User: The target is a response regulator from Polyangiaceae: MRSASGIRPGLQWGRDGSSRDVRRILVADDDATRRRLIGALLVEKYAPAVALEASCVPTALEALLVRHPDLVVADLGLSGHSQGGFRLILDAASLGVPAVVTSGPISRALEERLAELGVGWVPKGSSEQALFAAIDRALDKPRGGERGGENRKVPSGPRMHTA

The starting minibinder has 91 residues: MKLSDDELIELARELAGDEDARDFANYLPGFRKLQILRLPDGEVTEADIEFLERAVDRFDRQAENDALSEQNRRTSRVSADAARRRLRRLR

Modelled complex:
Amino acid sequence: MRSASGIRPGLQWGRDGSSRDVRRILVADDDATRRRLIGALLVEKYAPAVALEASCVPTALEALLVRHPDLVVADLGLSGHSQGGFRLILDAASLGVPAVVTSGPISRALEERLAELGVGWVPKGSSEQALFAAIDRALDKPRGGERGGENRKVPSGPRMHTA
Amino acid sequence: MKLSDDELIELARELAGDEDARDFANYLPGFRKLQILRLPDGEVTEADIEFLERAVDRFDRQAENDALSEQNRRTSRVSADAARRRLRRLR
């Protein structure tokens, strides 16, 4: 049977110009019940998709670097230290992978700083709709073109002092 | 990017506290180096390759540094392995 859907499946998330057959969603949370629940919700919502589950930072980082997820959803308190999820989210941002962090309450100023990194935030206890909305916003943010302000120094003799 | 290294450290402090921010400051050079891992092979320069080689040495030393937490040592091993894999592809 040949159908019009014989064209490649167009996943919304393949920004590098290639199509993937299945979306890959990294869910990093050391609470096994919450991790599995979030994974199941996202696999259903964003089908075709699989959840890559990680309970600690090293496992999550390896998945990020080797399994090439299209999205990271991470608990801020990953691995029992409050910085675990933060490190993972920064790693995802550095690699151009959309990311959402879940946590307890944070200030608006902090939420805005996360947004400057392209990172969404969802309070713990939020509805599924709030989680999906944060993910959709993270997926819509432009990721190309931001270079982080790198400047090359041109080797030349310094002469600038007002005499 | 609008956030400098100092701004990222301050963000870590706001999210996780002073001790965690200090621990993150030790991680920050590795964070900046991960950006080479996302470049297409054709955009990686000889200087980037030298930088990755130095990064492997740094991550290996961090992986064996007992002053770092077990999580940081494991993360360093993962980072070193990723940099080695990338270097093998570039040669």
């Amino acid at each position: 049977m040949r159908s019009a859907s014989g064209i490649r499946p167009g996943l919304q998330w393949g920004r590098d110009g290639s199509s993937r057959d299945v979306r890959r969603i990294l869910v990093a949370d050391d609470d096994a019940t919450r991790r599995r629940l979030i994974g199941a919700l996202l696999v259903e919502k964003y089908a075709p998709a699989v959840a890559l589950e990680a309970s600690c930072v090293p496992t999550a980082l390896e998945a990020l670097l080797v399994r090439h997820p299209d999205l990271v959803v991470a608990d801020l308190g990953l691995s029992g230290h409050s910085q675990g999820g933060f490190r993972l989210i920064l790693d995802a941002a550095s690699l151009g992978v959309p990311a959402v962090v879940t946590s307890g309450p944070i200030s608006r100023a902090l939420e805005e700083r996360l947004a400057e990194l392209g990172v969404g935030w969802v309070p713990k206890g939020s509805s599924e709709q709030a989680l999906f909305a944060a993910i959709d916003r993270a997926l819509d943010k432009p990721r190309g073109g931001e270079r982080g302000g790198e400047n090359r120094k041109v080797p030349s003799g310094p002469r600038m002092h007002t005499a | 990017m609008k956030l400098s290294d100092d701004e990222l450290i301050e963000l870590a402090r706001e999210l996780a506290g002073d001790e965690d921010a200090r621990d993150f400051a030790n991680y920050l050079p590795g964070f900046r180096k991960l950006q080479i891992l996302r470049l297409p092979d054709g955009e990686v320069t000889e200087a980037d390759i030298e930088f990755l080689e130095r990064a492997v040495d740094r991550f290996d030393r961090q992986a064996e540094n007992d002053a770092l937490s077990e999580q940081n040592r494991r993360t360093s091993r993962v980072s070193a392995d990723a940099a080695r894999r990338r270097l093998r592809r570039l040669r």

What is the site like?

Expert: It is mostly helical. The target offers hydrophobic side chains such as Leu61, Leu65, Phe86, Leu95, Leu110 and Leu117, alongside charged Arg87, Asp91 and Arg113. All structures and effects here are computed predictions, evaluated at the interface, rather than measurements.

User: What does L11E+T75W+A82F do, in binder helices 1 and 4?

Expert: Predicted affinity falls. The mutant adds a charge and two aromatic rings, but neither it nor the start can be placed reliably on the target, so contacts offer no explanation.

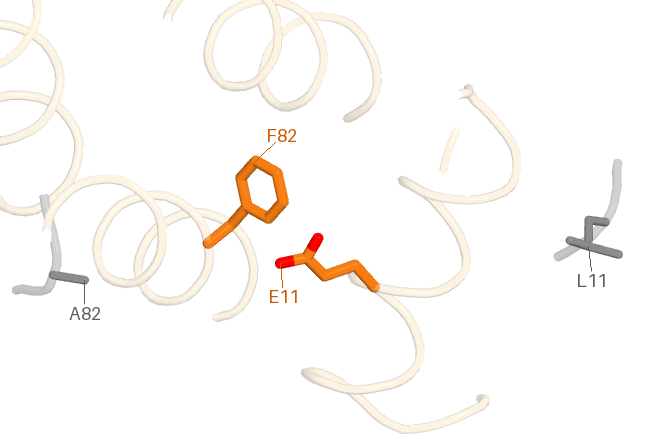
L11E and A82F, with old side chains gray and new ones orange; target residues, otherwise blue, are too distant to appear. Only one of the repeated predictions is pictured each time, with dashes for its possible hydrogen bonds; the text goes by what most predictions agree on, which may be fewer bonds.

User: And L8V+R38A, in helices 1 and 2?

Expert: Predicted affinity is about unchanged. Shortening both side chains leaves the binding mode unresolved, and the start remains the baseline.

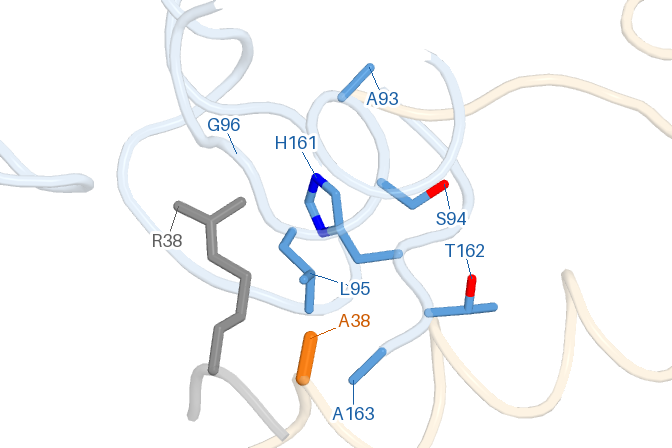
R38A with target Ala93, Ser94, Leu95 and Gly96.

User: What about L8V+T75D?

Expert: This pair is expected to reduce affinity. Helix 4 gains a negative charge, but with the placement still uncertain, the cause is unclear.

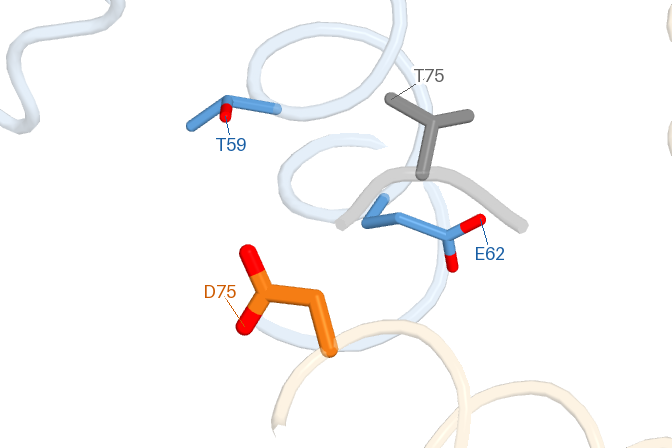
T75D with target Thr59 and Glu62.

User: How does L15F+Q35R fare, in helices 1 and 2?

Expert: Predicted affinity rises, making this the baseline. A defined pose emerges: binder Phe15 rests against target Phe86, Leu110 and Arg113, while binder Arg35 lies against target Leu95 and hydrogen-bonds to the target's Ser94 backbone. The ring plausibly fills a hydrophobic patch, and arginine offers a long reach, but either mutation could drive the gain.

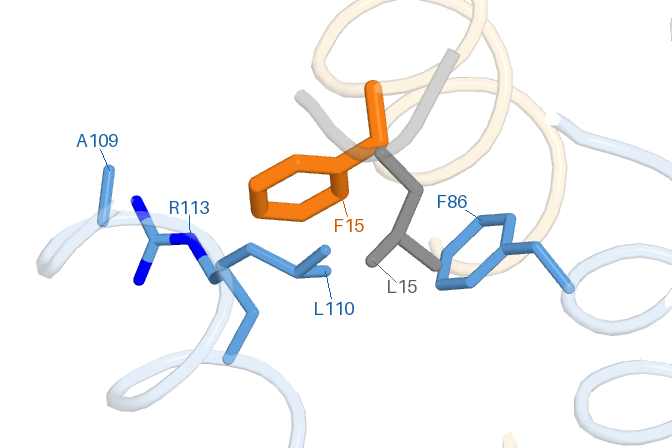
L15F with target Phe86, Leu110 and Arg113.

User: What about K2Y+D18Y+D20N, in the N-terminal loop and helix 2?

Expert: Predicted affinity falls, and the pose becomes uncertain. In the baseline, binder Lys2 only grazes target Leu95 and Gly96, binder Asp20 brushes target Gln83, and binder Asp18 has no steady partner. Such light contacts explain little.

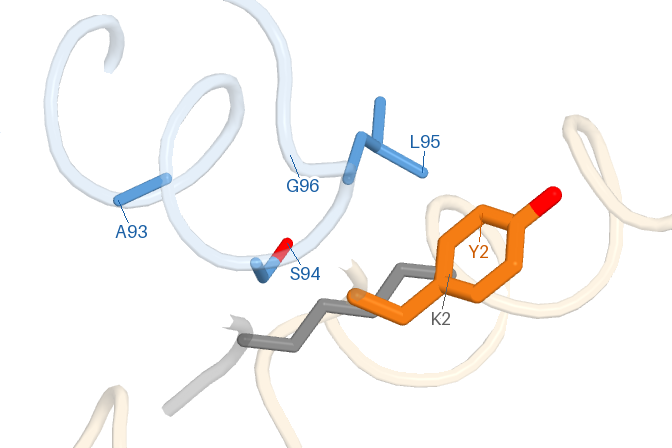
K2Y with target Ala93, Ser94, Leu95 and Gly96.

User: And M1Y+A12F+R38N, from the N-terminus to helix 2?

Expert: It is expected to reduce affinity sharply, with no reliable pose left. Binder Arg38 ordinarily rests against target His68 and Leu95, which a shorter asparagine may not reach. The new rings could also crowd the interface, where binder Met1 skims target Ala93 and Pro142, and binder Ala12 skims target Phe86 and Leu90.

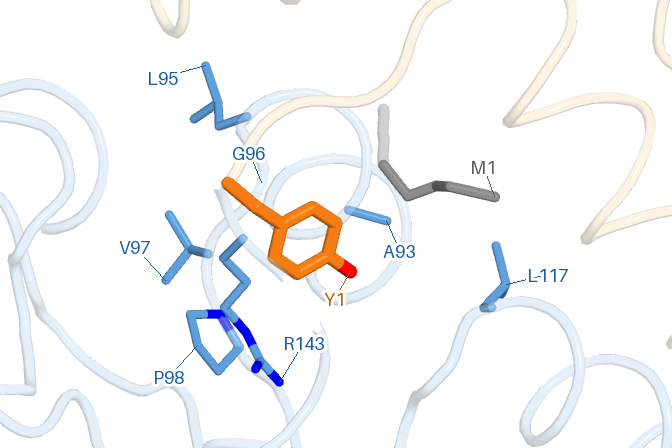
M1Y with target Ala93, Leu117 and Arg143.

User: What does A12I+R35Q+T75W do?

Expert: Predicted affinity holds about level, so the baseline stays. Binder Ile12 meets target Leu90 more fully than alanine does. Binder Trp75 keeps threonine's contact with target Leu61 and adds target Val57, Arg87 and a hydrogen bond to Asp91. Binder Gln71 trades target Val57 for packing and hydrogen bonding with target His81. However, binder Gln35 loses the bond to target Ser94 while retaining target Leu95. Gains and losses may cancel.

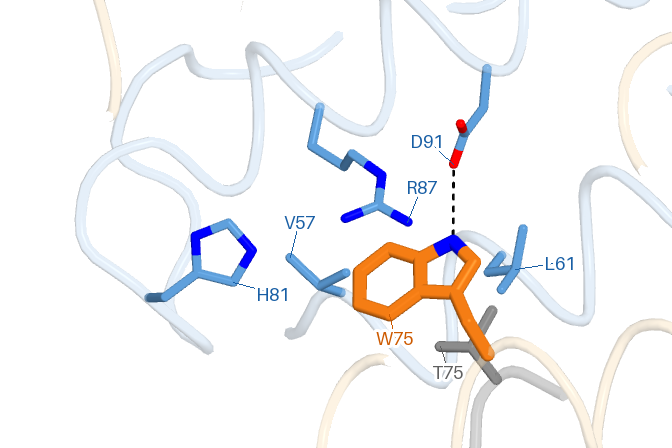
T75W with target Val57, Leu61, Arg87 and Asp91.

User: How about F15V+L34Y+L37F, in helices 1 and 2?

Expert: Predicted affinity falls steeply, and the binder has no clear placement. Valine probably cannot cover target Phe86, Leu110 and Arg113 as the ring does. Binder Leu34 and Leu37 both sit against target Leu65, where aromatics may be too bulky.

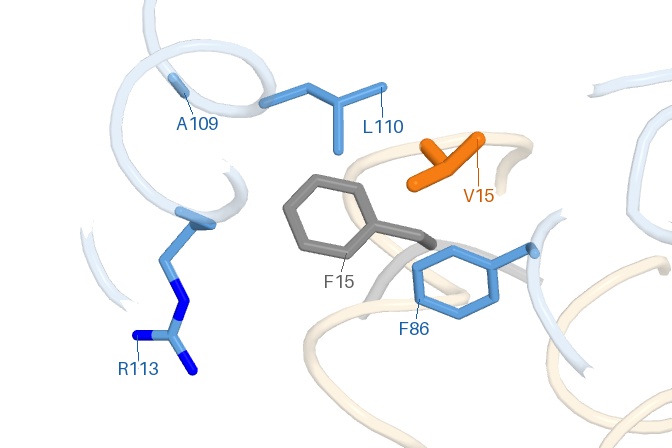
F15V with target Phe86, Leu110 and Arg113.

User: And K2R+L3I+L8M, in the N-terminal loop and helix 1?

Expert: This mutant is expected to enhance affinity and becomes the baseline. Binder Met8 settles against target Leu90, Ala93 and Ser94, a surface leucine only grazes, perhaps because methionine is more flexible. Binder Ile3 keeps target Leu117 and adds Glu116, while binder position 2 moves its light contact from target Leu95 and Gly96 to Gly144 and Gly145. The pose shifts, costing the packing of binder Phe24 against target Arg87 and binder Gln71 against target Val57. No single mutation can be credited.

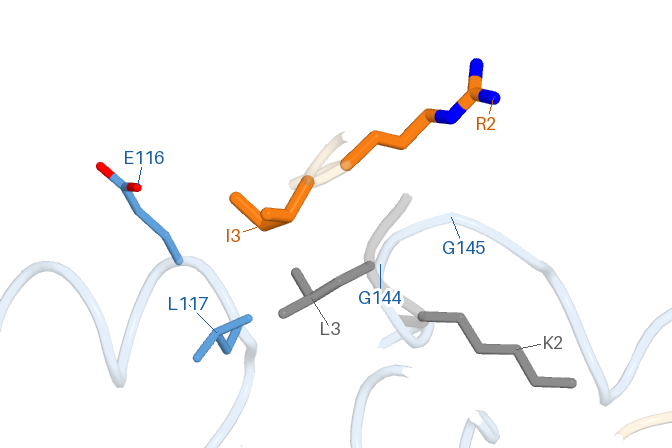
K2R and L3I with target Glu116, Leu117, Gly144 and Gly145.

User: What happens with Y27L+L34I, both in helix 2?

Expert: Predicted affinity falls a long way, and the pose is no longer dependable. Leucine cannot make binder Tyr27's hydrogen bonds to target Arg87 and Asp91. Isoleucine, branching nearer the backbone, may also fit target Leu65 less well than binder Leu34 does.

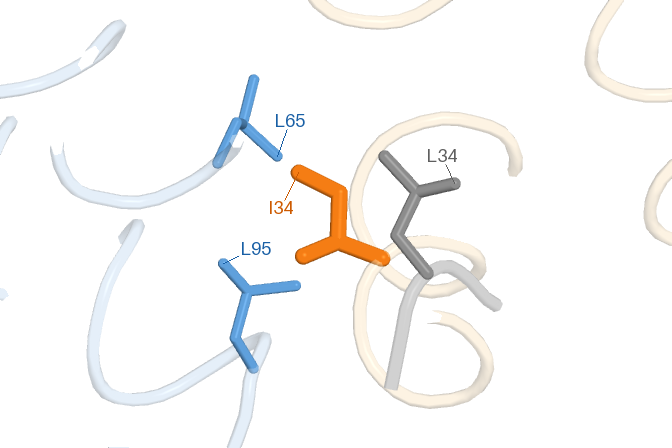
L34I with target Leu65 and Leu95.

User: What about M8T+R35M+Q71L, in helices 1, 2 and 4?

Expert: Together they are expected to reduce affinity greatly, leaving the placement unresolved. Threonine is probably too short to replace binder Met8 against target Leu90, Ala93 and Ser94. Methionine cannot donate binder Arg35's hydrogen bonds to the target backbone at Ser94 and Gly144. Binder Gln71 has only faint contacts to lose, with target Val57 and Arg87.

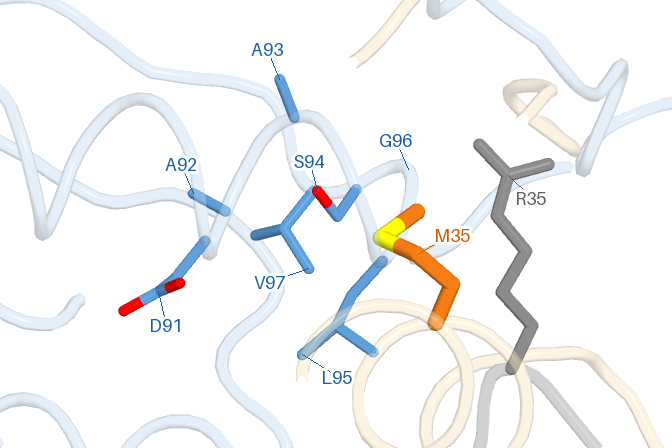
R35M with target Ser94, Leu95 and Gly96.

User: And Q71E+T75S, in helix 4?

Expert: Predicted affinity falls. Binder Glu71 makes fuller contact than glutamine, lying against target Val57 and Pro58, and binder Ser75, like threonine, only brushes the area around target Leu61. But the pose shifts and binder Met8 loses its packing with target Ser94, which may outweigh the local gain.

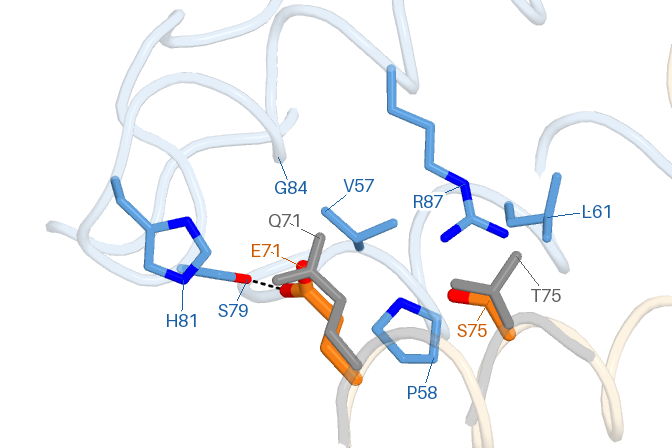
Q71E and T75S with target Val57, Pro58 and Leu61.

User: How does R35Y+R38L fare?

Expert: A large fall in affinity is predicted, with no trustworthy pose. Tyrosine probably cannot reproduce binder Arg35's bonds to the target backbone at Ser94 and Gly144. Binder Arg38 only skims target Asp16, His68, Pro69 and Asp70, though its charge may suit those aspartates.

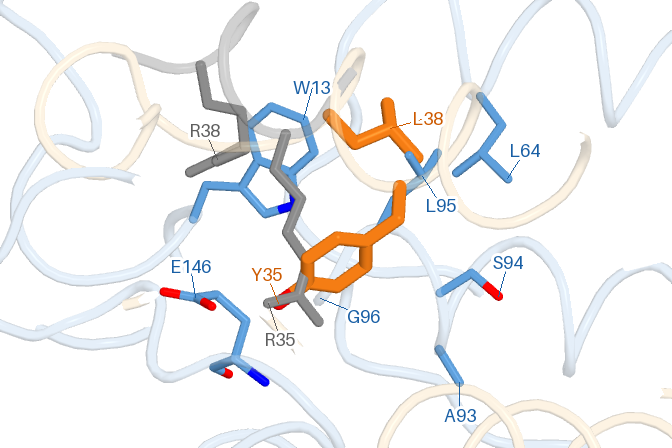
R35Y and R38L with target Leu64, Ser94 and Leu95.

User: What about Y27E+L34Y+Q71D?

Expert: This is expected to reduce affinity severely, and the binding mode becomes unclear. Glutamate replaces binder Tyr27, a hydrogen-bond partner of target Arg87 and Asp91, and may repel that aspartate. Binder Tyr34 could crowd target Leu65, while binder Asp71 adds charge at a position with little contact.

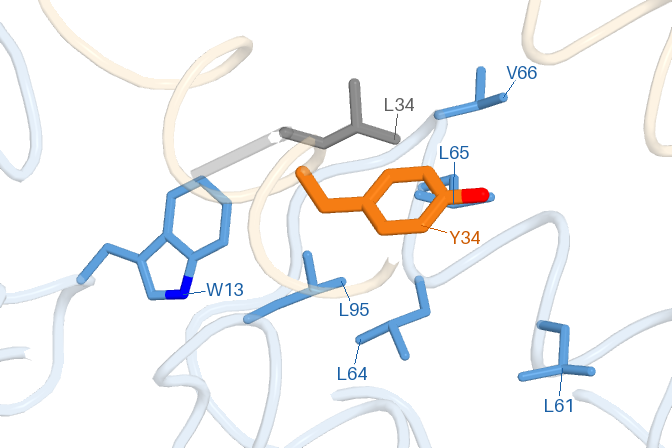
L34Y with target Leu61, Leu65 and Leu95.

User: And D23P+L37V+E43I, in helix 2 and the following loop?

Expert: Predicted affinity falls sharply, without a settled pose. Proline removes binder Asp23's salt bridge to target Arg87 and may distort the helix. Binder Leu37 only grazes target Leu65 and His68 in this baseline, and binder Glu43 has no steady contact, though their replacements could also matter.

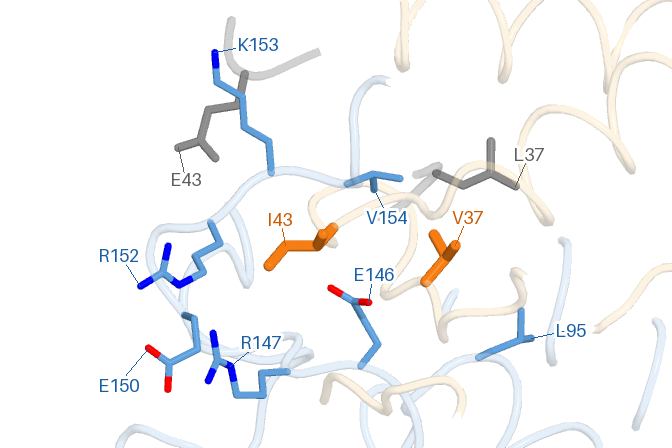
L37V and E43I with target Leu95, Glu146, Arg147 and Glu150.

User: What does D20A+G30V+T75S do, in helices 2 and 4?

Expert: Predicted affinity rises, and the mutant becomes the baseline. Binder Ala20 gives up a salt bridge to target Arg87 and merely brushes target Gln83. Binder Val30, like glycine, has no steady partner, and binder Ser75 still just grazes target Leu61. The gain may come from a shifted pose: binder Phe15 leaves target Arg113 and gains target Leu76 and Gln83, and binder Ala16 also meets that glutamine. T75S accompanies a predicted loss when paired with Q71E, so its own effect is unclear.

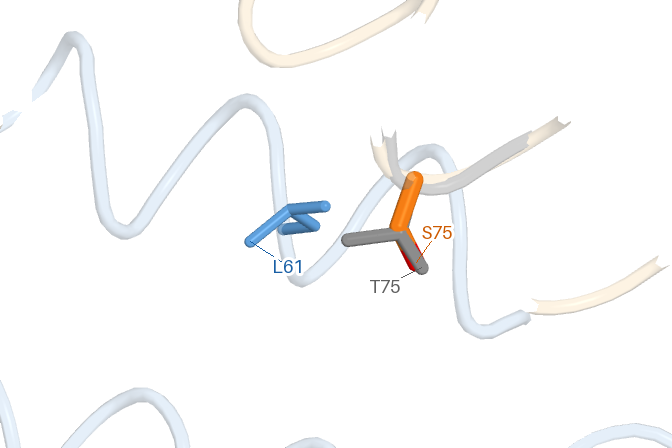
T75S with target Leu61.

User: Which design is best overall?

Expert: This baseline, with predicted affinity far above the start. It carries K2R+L3I+L8M+L15F+D20A+G30V+Q35R+T75S: MRISDDEMIELAREFAGDEAARDFANYLPVFRKLRILRLPDGEVTEADIEFLERAVDRFDRQAENDALSEQNRRSSRVSADAARRRLRRLR

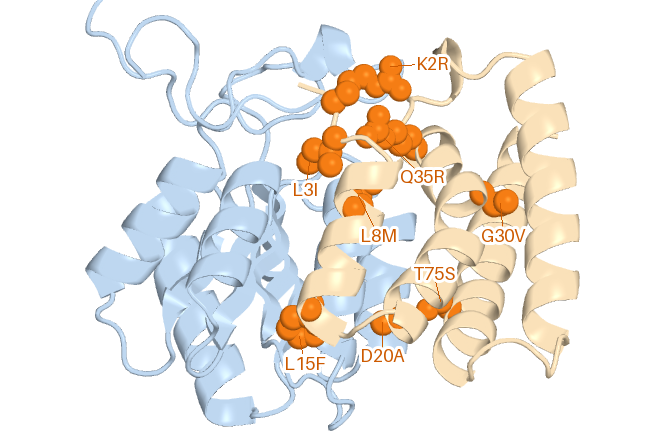
The final complex, with the target pale blue, the binder pale orange and mutated side chains as orange spheres.

User: What does this target want from a binder?

Expert: The predictions favor hydrophobic cover of two patches, although the mutations come in groups, so individual preferences are inferred. Around target Phe86, Leu90, Leu110 and Leu117, they favor the binder's aromatic Phe15 and Phe24 with nonpolar Ile3, Met8 and Leu11. Around target Leu61 and Leu65, they favor binder Phe31 with aliphatic Leu34, Leu37, Val78 and Ala82.

They also favor polar anchors: binder Tyr27 and Asn72 hydrogen-bonding to target Asp91 and Arg87, binder Glu14 pairing with target Arg113, and binder Arg35 and Arg38 reaching the target backbone at Ser94 and Pro69.

On the binder, they argue against shrinking Phe15 or Met8, replacing Tyr27 or Arg38, reshaping Leu34 or Leu37, and putting proline at 23. Methionine and tyrosine at 35 also look unfavorable, though glutamine is tolerated there in one combination.